Client: My target is the tRNA1(Val) (adenine(37)-N6)-methyltransferase from Desulfobulbaceae: MIDPTTPPLTDNTLFNGRLICRQHRDGYRFSLDAVLLAHFCQPASRDRVLDLGTGCGVIGLVLSYRHPDIQLTGLELQPALAALAQSNVQVNNLQDRFTVVPGDLRTVKQHFQAESFELVLSNPPYHKVGCGRLSEADERALARHELTADPESVIAAAAFAVKNRGTVACIYPAERLATVTAAMMQKRLIPKRIQPVYSYPEDDRARLVMIEAIKNGGEGVRLLPPLYIYQYPNGPYSAEAKKMYAG

My starting design is a 90-residue minibinder: GKKKKKEEKKKYKKLYLEFIKGYAAEYKGGGGNEEDAKKFERKAKKIVDEVADTAKDYQEFNKEFQKKLKEFEKENPELFRRFRRFLRRR

Where does it sit?

Consultant: Its first, third and fourth helices cover the target's helix from Pro79 to Val91, the strand from Thr99 to Pro102, the stretch from Lys109 to Gln113, and a loop around Arg22. All structures and binding effects here come from computation, not measurement.

Client: What does lysine in place of Glu26 do in the binder's first helix?

Consultant: It is predicted to diminish binding sharply. Glu26 forms a salt bridge with the target's Arg22, whereas the lysine candidate has no reliable docked position. Like charges probably repel here.

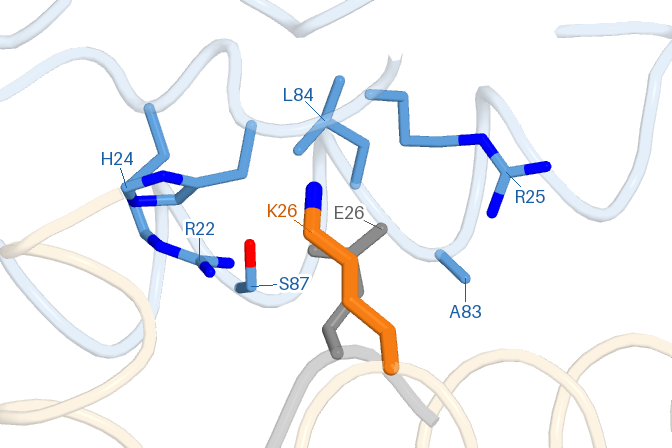
Lysine (orange) in place of Glu26 (gray), overlaid on the earlier pose near target Arg22, His24 and Ser87 (blue). These views use one predicted model apiece and draw its polar contacts as dashes; the text follows the consensus of the predictions, so the two can differ.

Client: And glutamine in place of Arg90, at the binder's tip?

Consultant: That is predicted to be beneficial, making this the best design so far. Both side chains graze target Asn12, glutamine also brushes Arg22, and binder Tyr23 gains a hydrogen bond to the target's Gln90. Shedding positive charge near Arg22 may help.

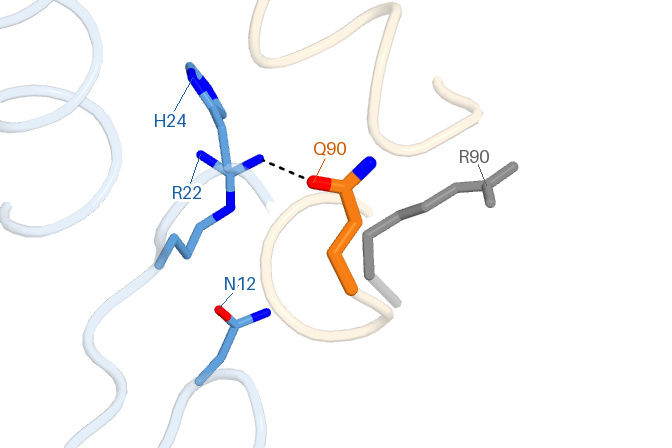
Glutamine in place of Arg90, near target Asn12, Arg22 and His24.

Client: Building on that, what about tyrosine in place of Asn62, in the third helix?

Consultant: The mutation is computed to be strongly unfavorable. Asparagine rests on target Val101, and tyrosine reaches Thr99 too. But binder Gln66 loses its hold on Thr99 and the Val100 backbone, and Tyr23 loses its new hydrogen bond. The ring probably crowds its neighbors.

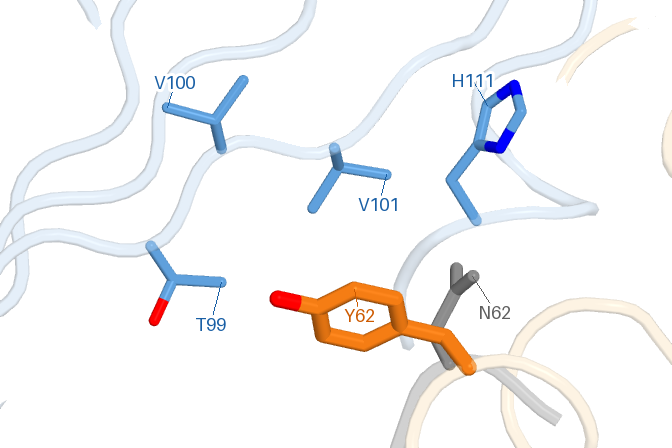
Tyrosine in place of Asn62, beside target Thr99, Val101 and His111.

Client: Suppose I put arginine in place of Tyr23, asparagine in place of Gln66 and methionine in place of Leu87.

Consultant: Together they are predicted to be highly deleterious. The original residues touch the target's helix, strand and Arg22 loop, while this candidate finds no dependable pose. No single mutation can be blamed.

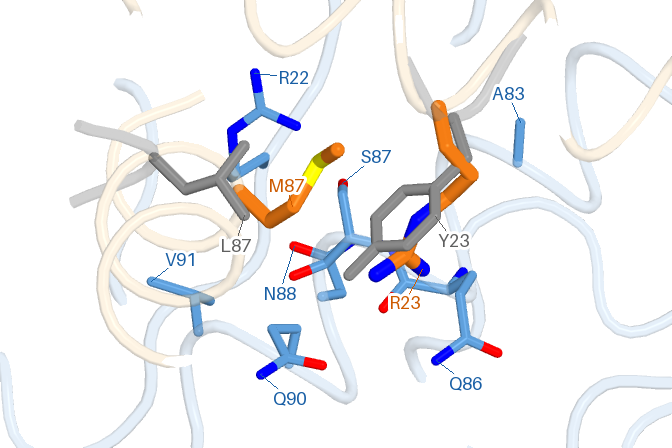
Methionine in place of Leu87 and arginine in place of Tyr23, overlaid on the earlier pose near target Arg22, Gln86, Ser87 and Val91.

Client: What about glutamine in place of Tyr12, arginine in place of Tyr23 and valine in place of Tyr58?

Consultant: This combination is predicted to boost binding and becomes the best design so far. Gln12 hydrogen-bonds to the target's Pro102 backbone, where Tyr12 has no steady contact. Val58 gives up tyrosine's bond to that backbone and its contact with His111, but still touches Gln110. Arg23 lies along target Ala83 and Gln86 and retains the bond to Gln90.

Binder Glu8 and Asn62 also gain hydrogen bonds to target Gln110 and His111, respectively, while Gln66 loses its bond to Val100. The credit belongs to the set.

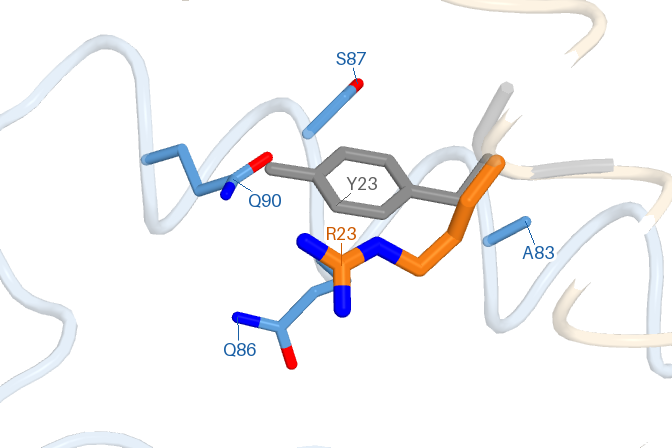
Arginine in place of Tyr23, beside target Ala83, Gln86 and Gln90.

Client: With those three carried forward, how does lysine in place of Arg84 fare in the fourth helix?

Consultant: It is computed to be unfavorable. Arginine lies against target Gln90, whereas lysine hydrogen-bonds to Asn93. Other contacts appear, but binder Leu87 leaves target Ser87, and Arg88 loses Ile20 and its bond to the Val91 backbone. The helix seems to settle differently despite the unchanged charge.

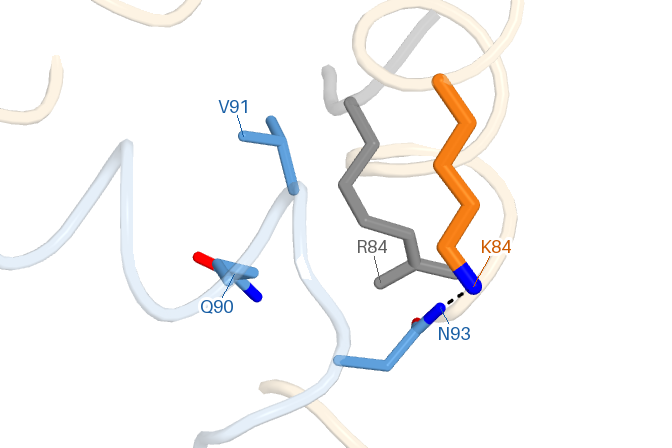
Lysine in place of Arg84, with the earlier binder overlaid on the new pose, near target Gln90, Val91 and Asn93.

Client: And lysine in place of both Leu15 and Arg84, with methionine in place of Leu87?

Consultant: The trio is predicted to diminish binding. Lys15 still touches target Pro79 and Pro102, though a charged residue may suit those nonpolar rings less well. Lys84 keeps Gln90 and adds Asn93, while Met87 loses Ser87. Since Lys84 alone is computed to be unfavorable, the others' effects are unclear.

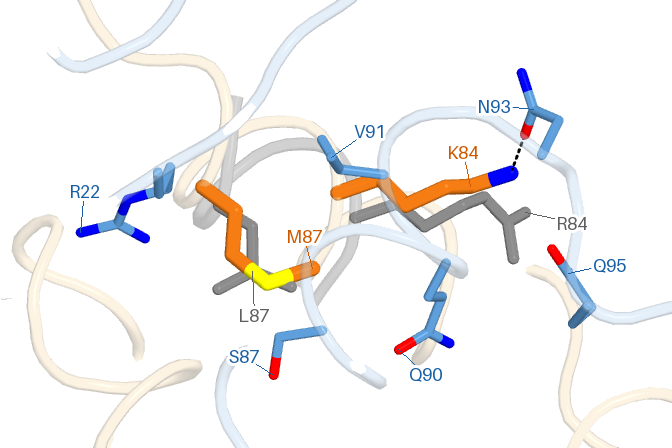
Methionine in place of Leu87 and lysine in place of Arg84, near target Arg22, Gln90, Val91 and Asn93.

Client: How about methionine in place of Phe19, alanine in place of Phe80 and valine in place of Arg84?

Consultant: These are predicted to be deleterious together. Met19 keeps phenylalanine's contacts with target Ala82, Ala83, Gln86 and Pro102, and adds Val100. The other two positions stay near target Gln90, while binder Glu26 loses His24 and Leu84. Smaller side chains may fill the interface less well, but the cause isn't isolated.

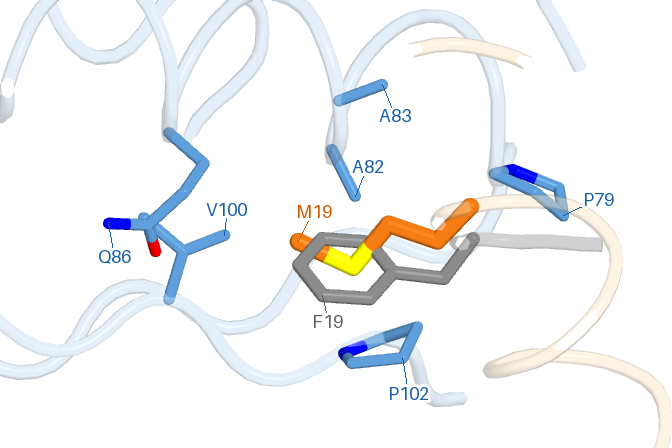
Methionine in place of Phe19, among target Ala82, Ala83, Gln86, Val100 and Pro102.

Client: What happens with isoleucine in place of Glu26?

Consultant: It is predicted to be neutral, so glutamate stays. The salt bridge to target Arg22 and hydrogen bond to His24 disappear, but isoleucine keeps Leu84 and Ser87 and adds Ala83. Nonpolar packing apparently compensates, which suggests lysine's problem is its charge more than the missing bridge.

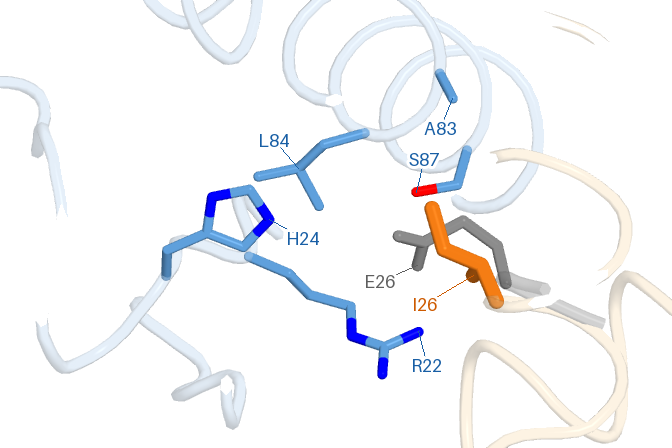
Isoleucine in place of Glu26, near target Arg22, Ala83, Leu84 and Ser87.

Client: Take lysine in place of Glu73, methionine in place of Leu87 and valine in place of the binder's Gln90.

Consultant: A large drop in binding is predicted. Lys73 only skims target Gln95, as glutamate does. Met87 loses Ser87 but adds a backbone hydrogen bond to Arg22, and Val90 loses glutamine's faint contacts. Such modest shifts don't explain the size of the drop.

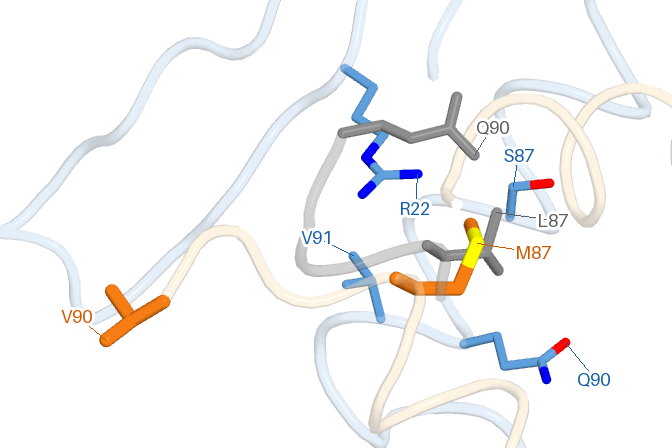
Methionine in place of Leu87 and valine in place of binder Gln90, near target Arg22, Ser87 and Val91.

Client: What about proline in place of Gln59, in the third helix?

Consultant: That is computed to be unfavorable. Gln59 hydrogen-bonds to the backbone of target Lys109 and Phe112, and its own backbone bonds to that of Gln110. Proline still nestles there but makes none of these bonds. Its missing backbone NH is a plausible cause.

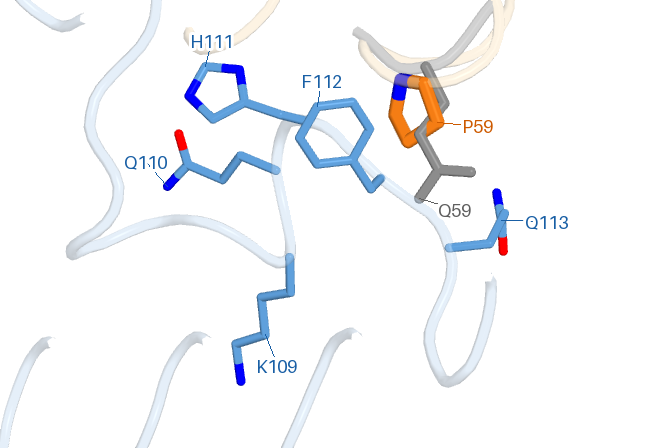
Proline in place of Gln59, beside target Lys109 through Gln113.

Client: And lysine in place of Arg88, in the fourth helix?

Consultant: Predicted binding is essentially unchanged, and arginine stays. Lysine loses the hydrogen bond to the target's Val91 backbone but still lies against Ile20 and Val91, so the long carbon stem may be what counts.

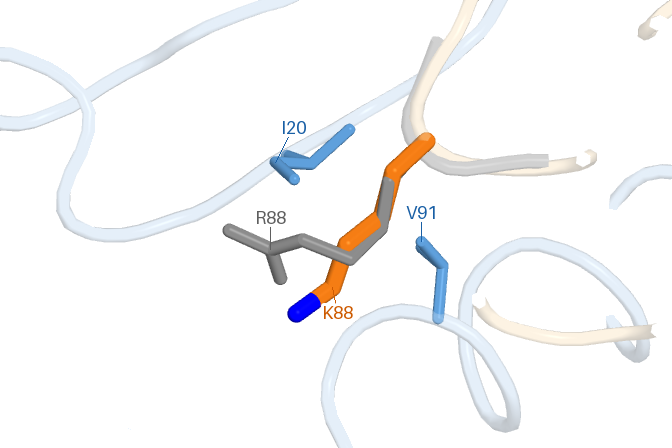
Lysine in place of Arg88, beside target Ile20 and Val91.

Client: Suppose I combine asparagine in place of Glu8, glutamate in place of Tyr27 and isoleucine in place of Gln59.

Consultant: That candidate is predicted to be severely deleterious. Asn8 preserves the bond to target Gln110, but Glu27 loses tyrosine's bond to target Gln90 and has no steady partner. Ile59 keeps its packing and backbone bond while losing the bonds to Lys109 and Phe112. Either loss could contribute.

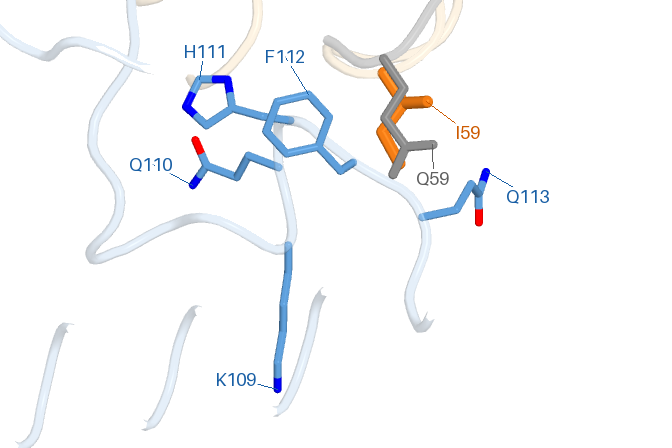
Isoleucine in place of Gln59, beside target Lys109 through Gln113.

Client: What of isoleucine in place of Glu26, with arginine in place of both Gln59 and Lys70?

Consultant: The set is predicted to be neutral and isn't kept. Ile26 again trades polar bonds for packing. Arg70 forms a salt bridge with target Asp96, which lysine only grazes. Arg59 keeps the backbone bond to Gln110 but loses those to Lys109 and Phe112, suggesting those two are dispensable.

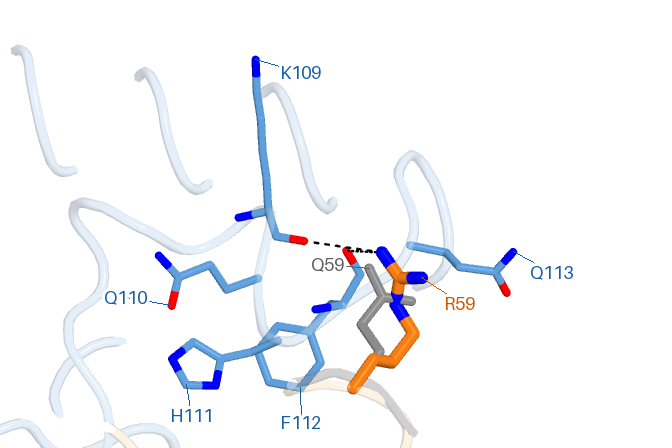
Arginine in place of Gln59, near target Lys109, Gln110 and Phe112.

Client: How do histidine in place of Glu8, aspartate in place of Glu18 and lysine in place of Leu87 fare?

Consultant: They are predicted to diminish binding. His8 and Asp18 maintain the contacts with target Gln110 and Pro79, but Lys87 loses leucine's hold on Arg22, Ser87 and Val91. Binder Glu26 also loses its salt bridge. Positive charge near Arg22 is a suspect, though not tested alone here.

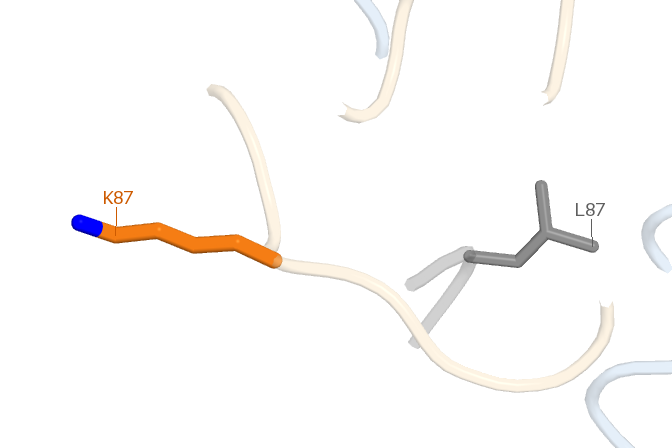
Lysine in place of Leu87, with the earlier binder overlaid on the new pose and no target residue close enough to draw.

Client: And arginine in place of Gln59 by itself?

Consultant: It is computed to make no appreciable difference, so glutamine stays. Arginine loses the bond to target Phe112 but keeps those to Lys109 and Gln110, and still packs along His111 to Gln113. A long polar side chain seems sufficient.

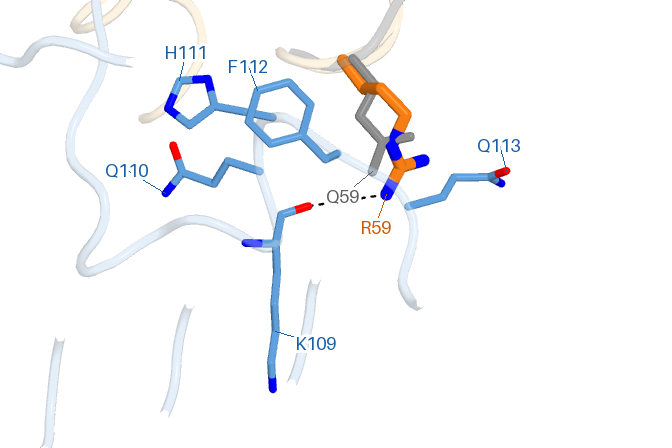
Arginine in place of Gln59, alongside target Lys109 through Gln113.

Client: Which design is best overall?

Consultant: The one with glutamine in place of both Tyr12 and Arg90, arginine in place of Tyr23 and valine in place of Tyr58. It is predicted to bind far better than the start, with a confidently modelled interface: GKKKKKEEKKKQKKLYLEFIKGRAAEYKGGGGNEEDAKKFERKAKKIVDEVADTAKDVQEFNKEFQKKLKEFEKENPELFRRFRRFLRRQ

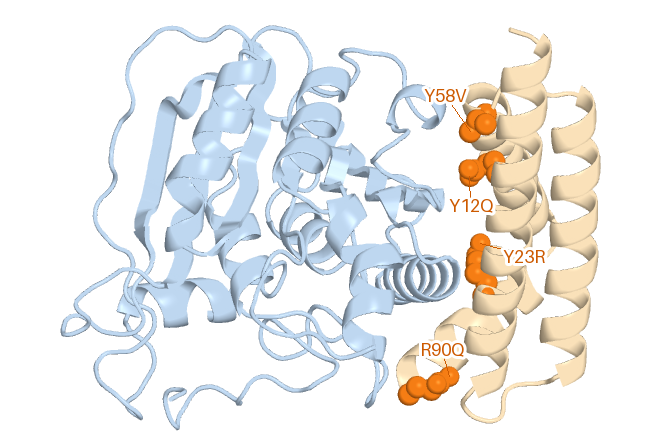
The final complex, with the target pale blue, the binder pale orange and the mutated side chains as orange spheres.

Client: So what does this target want from a binder?

Consultant: The predictions favor a design with nonpolar Leu15, Tyr16 and Phe19 around the target's Pro102, and Leu87 against its Val91, though none is tested alone. They favor binder Gln12, Arg23 and Val58 as a set, with Tyr27 joining Arg23 in hydrogen-bonding to target Gln90.

On the binder, position 26 accepts glutamate or isoleucine, 59 glutamine or arginine, and 88 arginine or lysine. Position 84 does better with arginine than lysine, and 90 with glutamine than arginine. The predictions argue against proline at 59, a bulky ring at 62, and added positive charge facing the target's Arg22, above all at 26.